# Designing a Minibinder Against FlaF

The target is the flagellar protein FlaF from Methylobacterium.

Target sequence: MSYGASAYAKVSQTALSPREAEAAVLIKAASRLQAVQADWENQKGGLPEALNFNQKVWTIIAGAATAPESPLPEPIKTSIAQLSVFVFRRMIDTLIEPSAEKLSALISINHNIAAGLRT

Starting binder, 73 residues: RAFDRYADALLNDENGSVLDAIHSIYKSDLESRAEAASSSSDSDSSLSRSIRQIFSLIGLFDSLNDKFEKKSR

Backbone model:
Amino acid sequence: MSYGASAYAKVSQTALSPREAEAAVLIKAASRLQAVQADWENQKGGLPEALNFNQKVWTIIAGAATAPESPLPEPIKTSIAQLSVFVFRRMIDTLIEPSAEKLSALISINHNIAAGLRT
Amino acid sequence: RAFDRYADALLNDENGSVLDAIHSIYKSDLESRAEAASSSSDSDSSLSRSIRQIFSLIGLFDSLNDKFEKKSR
């Protein structure tokens, strides 16, 4: 079953808010990492691809959230930027020295950020 | 912004081609901001340092990911 979340329930001509779209891709990235973590022995070959998807998502998140035109307060922009540094460092470390345990922080961070975007 | 226009396409993006396009836009933006922060930041703020770090780490990830993709293929 590969049709993911088909968003046929869209009710507006205008798309979901940008925050909802960001949240959705964060959850998708977390789900792909979770799939690798859940069956590490059989799925770890897909780790570079799952990490690459997550890094693309985080490039977008970091760029959008910290942009000069972002309405976020400066302390929040700084916190997101610092969190992004952690996320990128963890993804690099996991590429170099793979382990399922290292994915837990990435999955949790993605879920927490996605939850914050939806409120 | 460009992200706003792509939100719906991102939700329906099964092949990842829309994500790749949006990613390229933000990566280029981060590159420009990292270069500006390196040459003349109004303040040596934690945000400016983090932006430089983020772009540096993106480059490192891409370089390493290319190596691992070659080995896994």
């Amino acid at each position: 079953m590969s049709y993911g979340a088909s968003a046929y329930a869209k009710v507006s001509q205008t798309a979901l808010s940008p925050r909802e779209a960001e949240a959705a891709v964060l959850i998708k990235a977390a789900s792909r990492l979770q799939a690798v973590q859940a069956d590490w022995e059989n799925q770890k070959g897909g780790l570079p691809e799952a990490l690459n998807f997550n890094q693309k998502v985080w490039t977008i998140i970091a760029g959008a959230a910290t942009a000069p035109e972002s309405p976020l307060p400066e302390p929040i922009k700084t916190s997101i930027a610092q969190l992004s540094v952690f996320v990128f460092r963890r993804m690099i470390d996991t590429l170099i020295e793979p382990s399922a345990e290292k994915l837990s922080a990435l999955i949790s961070i993605n879920h927490n950020i996605a939850a914050g975007l939806r409120t | 912004r460009a992200f706003d226009r792509y939100a719906d396409a991102l939700l329906n993006d099964e092949n990842g081609s829309v994500l790749d396009a949006i990613h390229s836009i933000y990566k280029s933006d981060l590159e420009s901001r990292a270069e500006a922060a390196s040459s003349s930041s109004d303040s040596d703020s934690s945000l400016s340092r983090s932006i430089r770090q983020i772009f540096s780490l993106i480059g490192l990830f891409d370089s390493l990911n290319d190596k691992f993709e070659k080995k896994s293929r």

Everything that follows, structures and outcomes alike, is computed rather than measured: these are in silico forecasts of binding, read from a model's own judgment of the interface.

## The binder's N-terminal loop, Arg33 and Ile54

Round 1 made Arg1Lys/Leu30Val/Leu60Met/Phe68Lys in the starting design, the first running best. The set is predicted to be strongly harmful, so the start stayed in place. In the start, Leu30 on helix 2 packed on target Gly63, while on helix 3 Leu60 packed on target Ile92 and Phe68 on target Leu95. The variant gave no pose reliable enough to read. One possible contributor is Phe68Lys, which would set a charge beside a greasy leucine, but four edits came together.

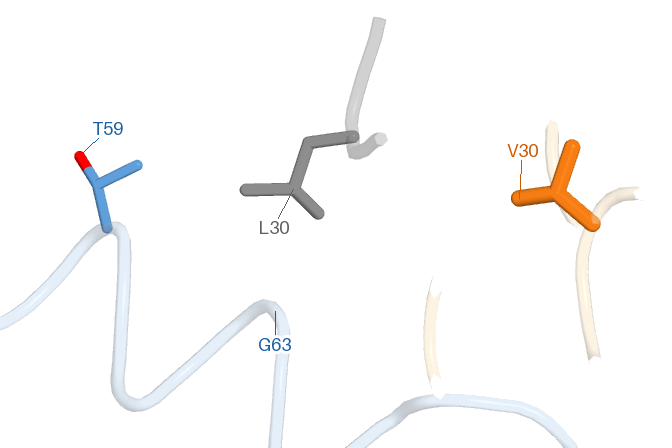
Leu30Val, with the variant laid onto the earlier design's pose: old side chain gray, new one orange, target Thr59 and Gly63 blue. Throughout, dashed lines are the polar contacts of just the one model drawn; the text follows the consensus of the predictions, so the two can differ.

Round 2 tried Ala2Leu/Arg33Leu/Ile54Ser. This is a poorer predicted binder than the running best, and it was dropped. Arg33, on helix 2, had hydrogen-bonded to target Thr66 and to the backbone of Gly63; Leu33 packed on target Thr66 and Pro68 instead. On helix 3, Ile54 had sat among target Ala62, Ala81, Ser84, Val85 and Phe88. Ser54 kept only Phe88 and a hydrogen bond to Ser84. Leu2 made just slight contact. The small, polar serine probably fills this greasy pocket poorly, though the round cannot isolate it.

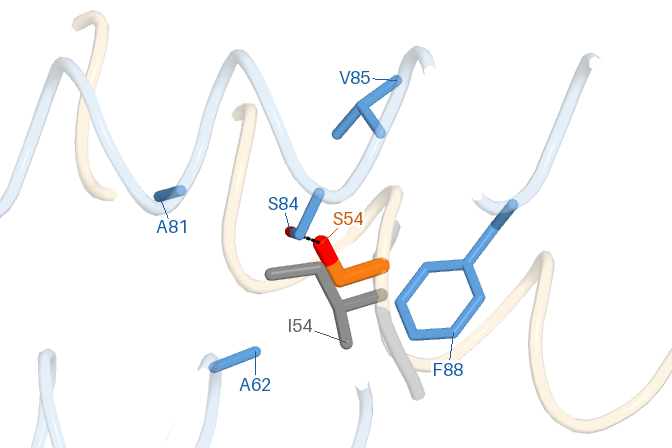
Ile54Ser beside target Ala62, Ala81, Ser84, Val85 and Phe88.

Round 3 combined Arg1His/Phe3His/Asp29Tyr/Leu60Phe, and is computed to be very unfavorable against the unchanged running best. Phe3, in the N-terminal loop, had packed on target Glu22 and Ile60. Arg1 and Asp29 had made only slight contact, near target Glu69 and Gly63. No dependable pose came back, so the contacts cannot say which edit mattered. Histidine is more polar than phenylalanine, which may suit Ile60 less.

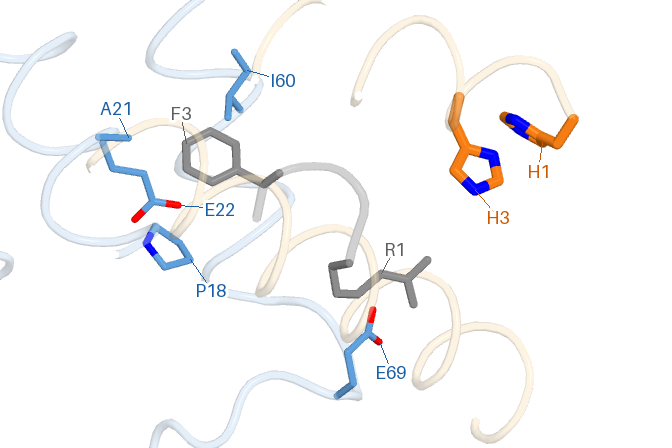
Arg1His and Phe3His, with the variant laid onto the earlier design's pose, near target Pro18, Ala21, Glu22, Ile60 and Glu69.

Round 4 tested Leu10Tyr/Leu11Thr/Leu47Phe. The trio is predicted to be tolerated, with essentially no change, and was not carried forward. On helix 1, Tyr10 still packed on target Val25, as Leu10 had, while Thr11 lost a light touch on the target. On helix 3, Phe47 kept Leu47's contacts with target Thr66 and Lys77 and added Thr78 and Ala81. Those extra contacts brought no predicted gain overall.

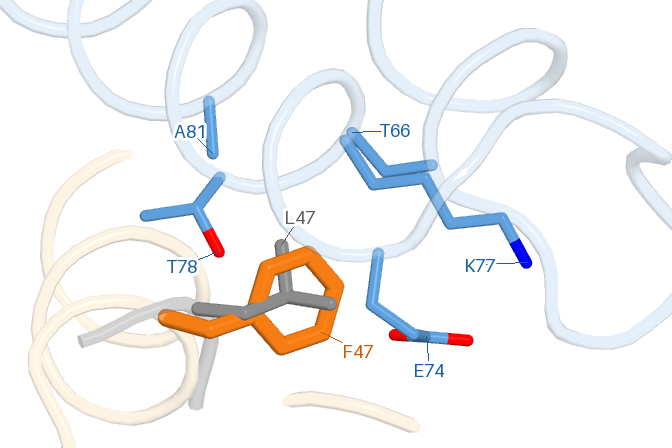
Leu47Phe beside target Thr66, Glu74, Lys77, Thr78 and Ala81.

## The greasy face of helix 3

Round 5 introduced Arg33Asn/Leu60Phe/Phe61Ile/Leu64Tyr. It is predicted to be severely damaging, and the starting design remained the running best. Phe61 had the broadest contact set on helix 3: target Leu51, Asn52, Gln55, Met91, Ile92 and Leu95. Leu64, nearby, packed on target Ile96. The variant had no trustworthy pose. Isoleucine is smaller than phenylalanine and may leave part of that site empty, but the other three edits are equally open to blame.

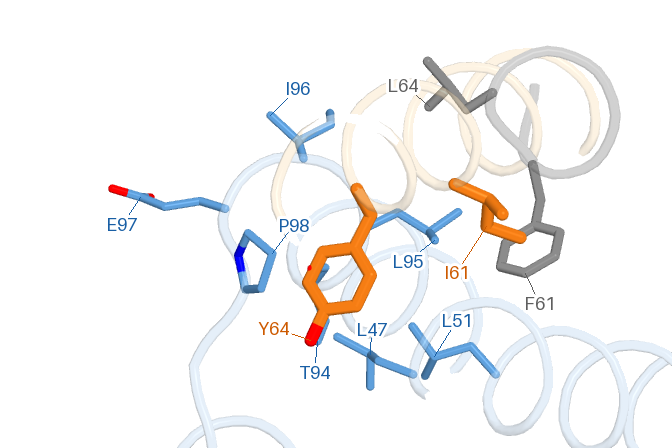
Phe61Ile and Leu64Tyr, with the variant laid onto the earlier design's pose, near target Leu47, Leu51, Thr94, Leu95, Ile96, Glu97 and Pro98.

Round 6 put together Phe3His/Leu10Tyr/Asn65Phe/Phe68Gly. Against the running best it is a far poorer predicted binder, and it was set aside. Phe3 lost its place by target Glu22 and Ile60 to histidine again, and Phe68, which packed on target Leu95, became a glycine with no side chain to pack. Asn65 had packed on target Asn52. With no readable pose, the damage cannot be assigned. Leu10Tyr was also in the neutral fourth round, so it is a less obvious suspect.

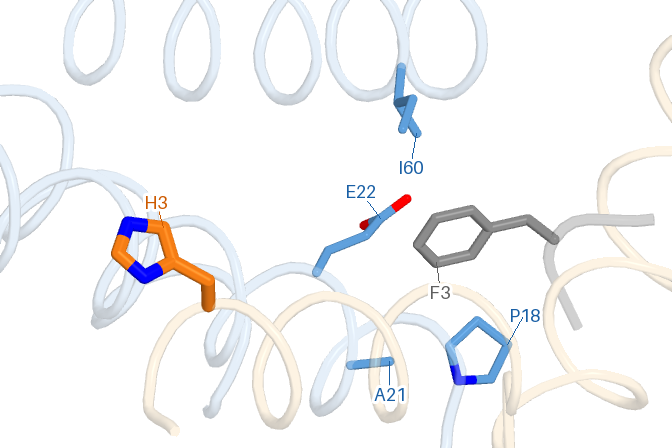
Phe3His, with the variant laid onto the earlier design's pose, near target Pro18, Ala21, Glu22 and Ile60.

Round 7 made Asp20Ala/Leu57Phe/Arg73Val, a set predicted to be strongly harmful; the running best did not move. Asp20, on helix 2, had formed a salt bridge with target Lys56, and Ala20 barely met it. Phe57 kept Leu57's packing on target Val85, Phe88 and Ile92 but lost Arg89. Residue 73 had no steady contact either way. Losing the charge pair with Lys56 is a plausible part of the cost, not a proven one.

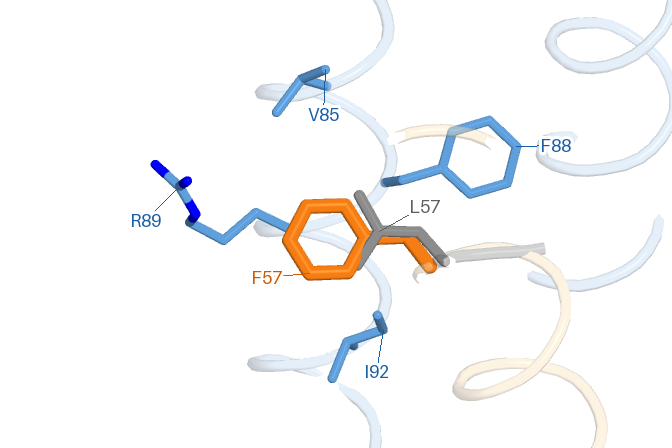
Leu57Phe beside target Val85, Phe88, Arg89 and Ile92.

Round 8 joined Tyr26Leu/Arg33Leu/Gln53Asp/Asn65Phe. The result is computed to be unfavorable, and the start was kept. On helix 2, Tyr26 had packed on target Thr59, Ile60, Gly63 and Ala64; Leu26 held only Ile60. Leu33 again exchanged hydrogen bonds for packing on target Thr66 and Pro68. On helix 3 there were gains: Asp53 formed a salt bridge with target Arg89, and Phe65 reached target Pro48 and Glu49 as well as Asn52. The smaller Leu26 probably gave up useful surface, though the gains and losses cannot be separated.

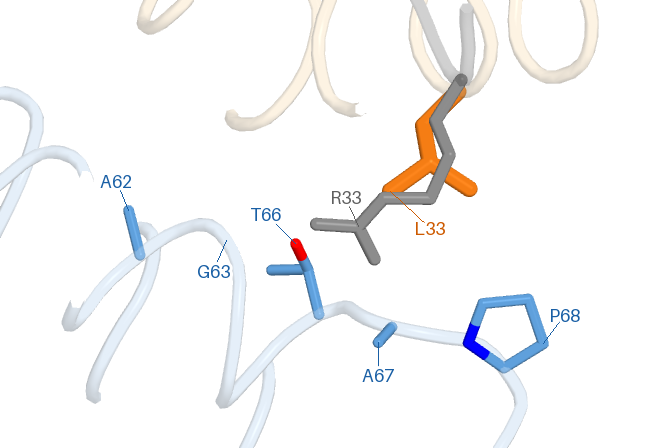
Arg33Leu beside target Ala62, Gly63, Thr66, Ala67 and Pro68.

## The middle and far end of helix 3

Round 9 tried Ser50Ala/Gln53Asp/Leu57Asp/Ile58Val, and is predicted to be extremely damaging relative to the running best, which stood. Leu57 had packed on target Val85, Phe88, Arg89 and Ile92, and Ile58 on Thr59 and Phe88. No reliable pose was available. A charged aspartate in Leu57's largely greasy surroundings is a likely problem, but this remains an inference from a four-edit set.

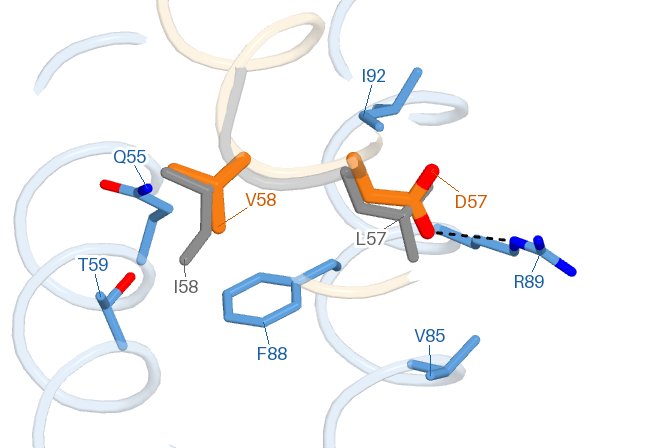
Leu57Asp and Ile58Val, with the variant laid onto the earlier design's pose, near target Gln55, Thr59, Val85, Phe88, Arg89 and Ile92.

Round 10 made Asn12Gln/Arg33Ser/Ser46Thr. It is a poorer predicted binder, and was not kept. Ser33 had no steady contact with the target, where Arg33 had hydrogen-bonded to Thr66 and the Gly63 backbone. Thr46 packed on target Thr78 and Gln82, replacing Ser46's hydrogen bond to Gln82. Residue 12 was marginal throughout. The short serine probably cannot replace what arginine reached, but the effect was not isolated.

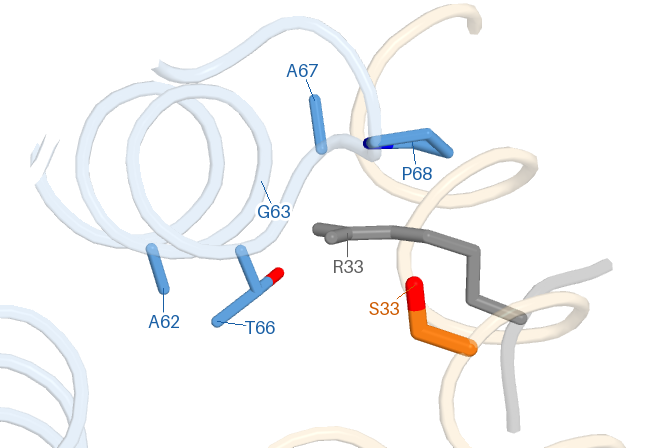
Arg33Ser beside target Ala62, Gly63, Thr66, Ala67 and Pro68.

Round 11 tested Asp4Glu/Arg33Leu/Gln53Asp, which is predicted to be harmful; the start was still the running best. At the beginning of helix 1, Glu4 packed on target Pro18 and Glu22, placing two negative charges close together. Leu33 packed on target Thr66 and Pro68, and Asp53 again paired with target Arg89. Repulsion between Glu4 and Glu22 may have contributed.

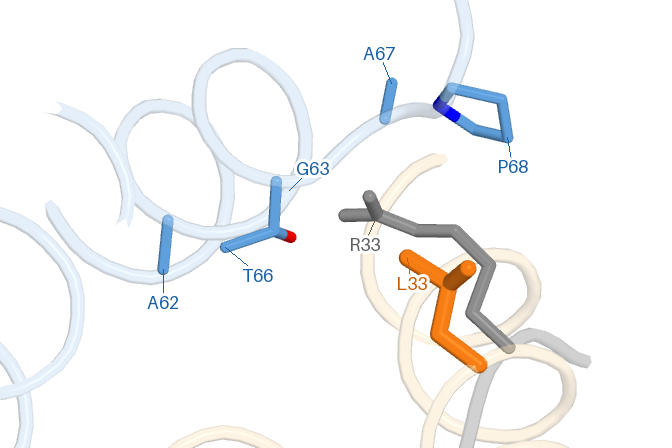
Arg33Leu beside target Ala62, Gly63, Thr66, Ala67 and Pro68.

Round 12 combined Arg1Ser/Ser50Gly/Asn65Tyr/Glu69Phe. The set is predicted to be helpful, and all four edits entered the running best. Near the end of helix 3, Tyr65 packed on target Pro48 and Asn52, where Asn65 had met only Asn52. Phe69 packed on target Pro48 and Glu49, where Glu69 had made no steady contact. Gly50 only grazed target Ala81, which Ser50 had packed on, and Ser46 lost its hydrogen bond to Gln82. The two new aromatic rings likely suit Pro48, but they arrived together.

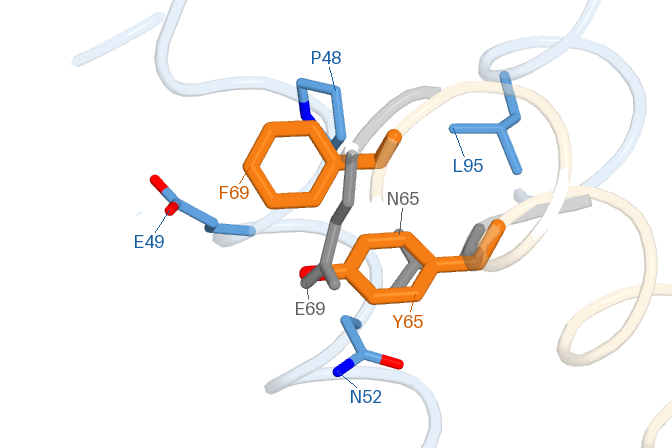
Asn65Tyr and Glu69Phe beside target Pro48, Glu49, Asn52 and Leu95.

## The helix 2 face near target Lys56

Round 13 added Ala7Leu/Leu19Lys/His23Arg/Asp62Glu to the new running best. It is computed to be highly unfavorable, and none was retained. Leu19 had packed on target Phe53, Lys56 and Val57, and His23 on Lys56, Thr59 and Ile60. Lys19 and Arg23 had no steady contact, and the whole binder shifted. Glu62 lost Asp62's hydrogen bond to target Gln55. Two positive residues facing Lys56 would be expected to repel it, which may explain the shift.

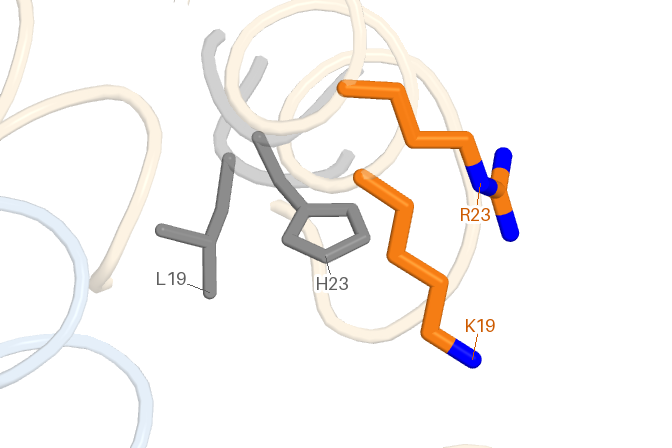
Leu19Lys and His23Arg, with the old binder laid onto the new pose; no target residue is close enough to be drawn.

Round 14 made Ala2Leu/Leu19Ile/His23Ala. This is a better predicted binder, and it became the running best. Ile19 kept every contact of Leu19, and Ala23 still packed on target Lys56 and Ile60. Leu2 packed on target Ala65 and Leu117, and its backbone hydrogen-bonded to Glu22. Asp20's salt bridge with Lys56 was lost, but Asp62 formed one in its stead. The added greasy contact from Leu2 is a reasonable candidate for the gain, though not an isolated one.

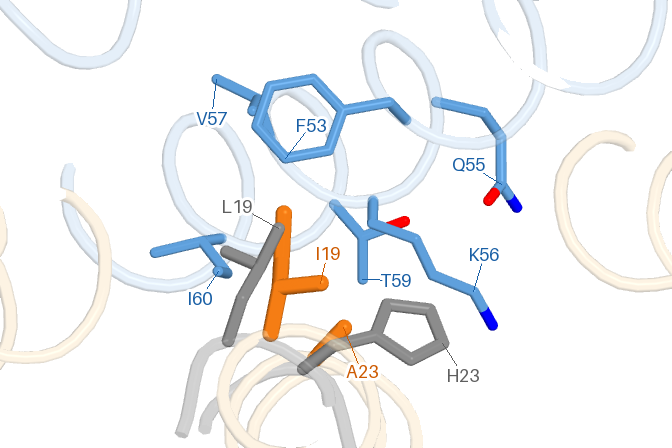
Leu19Ile and His23Ala beside target Phe53, Gln55, Lys56, Val57, Thr59 and Ile60.

## Phe61 and its neighbors

Round 15 tried Arg33Leu/Ile54Ser/Phe61His, and is predicted to be strongly damaging, leaving the running best as it was. Ile54 had packed on target Ala62, Ala81, Ser84 and Phe88, and Phe61 on its wide patch around Ile92. There was no dependable pose to compare. Ile54Ser again put a polar group in a greasy pocket, a possible cause that the other edits obscure.

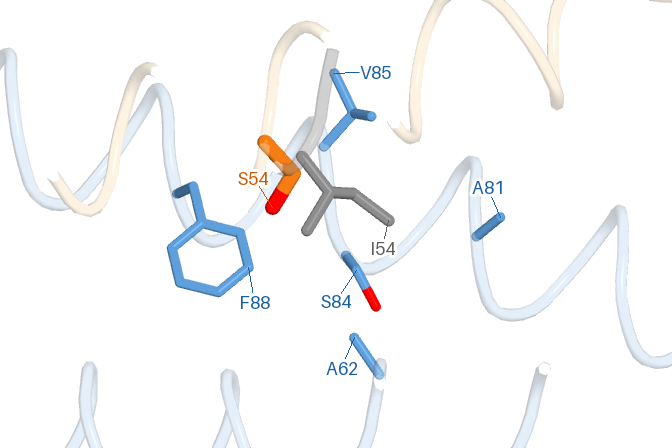
Ile54Ser, with the variant laid onto the earlier design's pose, near target Ala62, Ala81, Ser84, Val85 and Phe88.

Round 16 introduced Ala23Pro/Gly50Arg/Phe61Gln/Asp62Glu. Relative to the running best it is a much poorer predicted binder, and it was discarded. Ala23 lies within helix 2, where proline commonly disrupts helical structure; that is one likely reason. Gly50Arg put a large charged residue where glycine had only skimmed target Ala81 and Val85, and Gln61 replaced the aromatic ring. No readable pose ranks these causes.

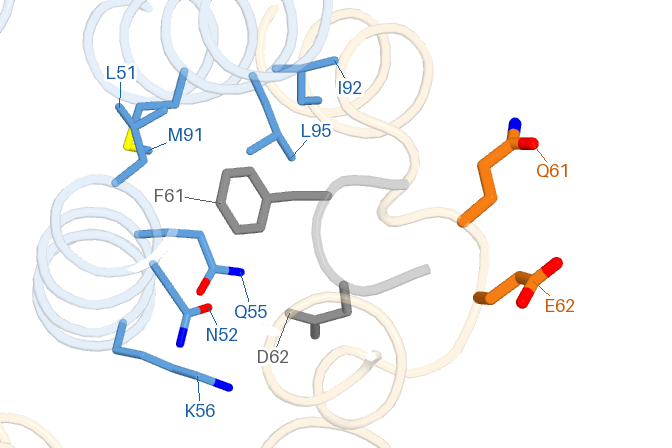
Phe61Gln and Asp62Glu, with the variant laid onto the earlier design's pose, near target Leu51, Asn52, Gln55, Lys56, Met91, Ile92 and Leu95.

Round 17 made Ser1Asp/Ile19Leu/Leu47Lys/Leu60Lys, predicted to be severely harmful and not carried forward. Leu19 kept Ile19's contacts with target Phe53, Lys56 and Val57. Lys47 swapped packing on Thr66 and Lys77 for a salt bridge with target Glu74, and Lys60 still packed on Ile92. Asp1, however, brought a negative charge close to target Glu22, where Ser1 had hydrogen-bonded. That repulsion may have hurt, but it is unlikely to be provable from this set.

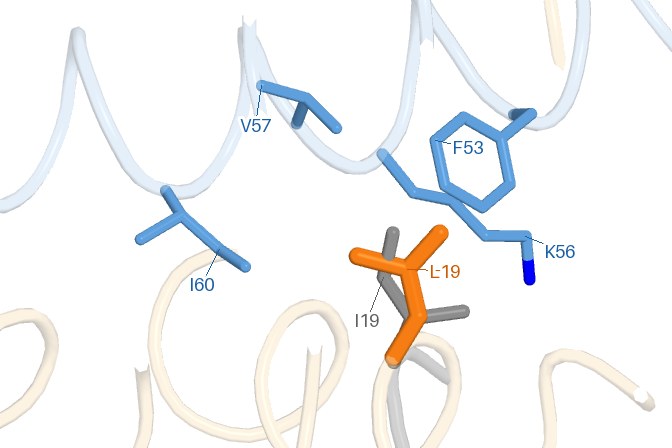
Ile19Leu beside target Phe53, Lys56, Val57 and Ile60.

Round 18 combined Asp4Ala/Arg33Leu/Phe61His/Phe68Asn. It is predicted to be advantageous, and all four edits were adopted. Ala4 kept the packing on target Pro18 and the backbone hydrogen bond to Glu22, without Asp4's negative charge nearby; relief of that repulsion is a plausible gain. Leu33 packed on target Thr66 and Pro68. His61 held Leu51, Gln55, Ile92 and Leu95 but lost Asn52 and Met91. Residue 68 had no steady contact before or after.

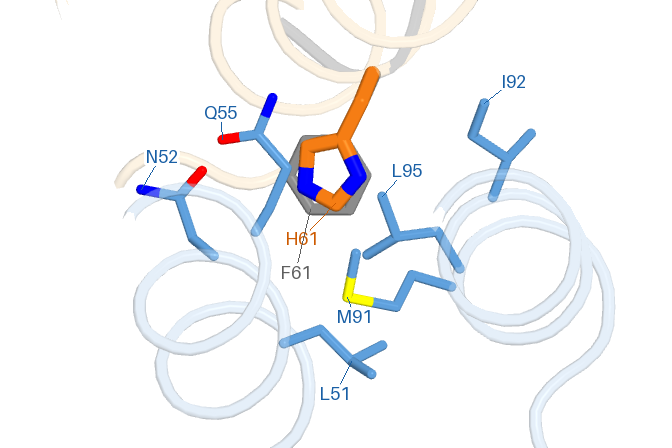
Phe61His beside target Leu51, Asn52, Gln55, Met91, Ile92 and Leu95.

The design from round 18 is the overall best, and a far better predicted binder than the start.

Final binder: SLFARYADALLNDENGSVIDAIASIYKSDLESLAEAASSSSDSDSSLSRGIRQIFSLIGLHDSLYDKNFKKSR

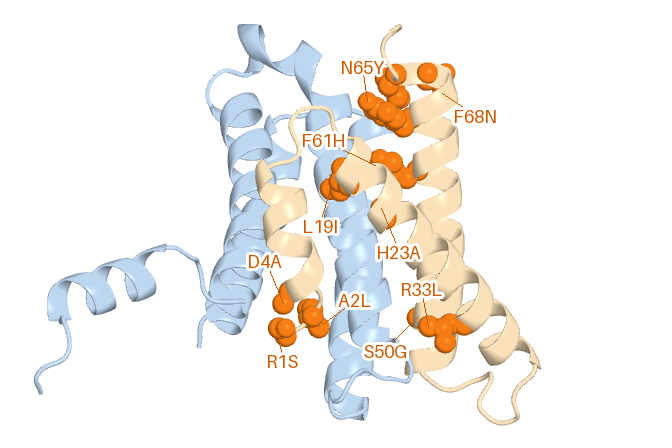
The whole final complex, with the target pale blue, the binder pale orange, and side chains that differ from the start shown as orange spheres.

## What this target wants from a binder

The predictions favor a greasy helix 3. Ile54, Leu57, Ile58, Leu60 and Leu64 stayed unchanged in the best design, facing target residues such as Phe88, Ile92 and Ile96. Every set that altered one of them fared worse, though none was changed alone. Position 61 favors a ring: phenylalanine served well and histidine appeared in the best design, but histidine also appeared in a failed set, so its own effect is unsettled. Sets with isoleucine or glutamine there did badly.

At the end of helix 3, aromatic residues at 65 and 69 suit target Pro48. Phe65 alone is no guarantee, since both sets containing it lost ground. Position 50 seems to favor something small, with glycine in the best design.

On helix 2, position 19 favors leucine or isoleucine, and position 23 accepts alanine. Extra positive charge near target Lys56 is best avoided, while a negative partner such as Asp62 looks useful. Tyr26 is worth keeping.

At the N-terminus, keep Phe3 against target Ile60, and avoid negative charge at positions 1 and 4, close to target Glu22. Leu2 and Ala4 belong to the best design, but each came with companions.

Position 33 calls for the most caution. Leucine there appeared in four losing sets and then in the best one, so its value seems to depend on its company. Asp53's salt bridge with target Arg89 never featured in a winning set: a new contact is not by itself a predicted improvement.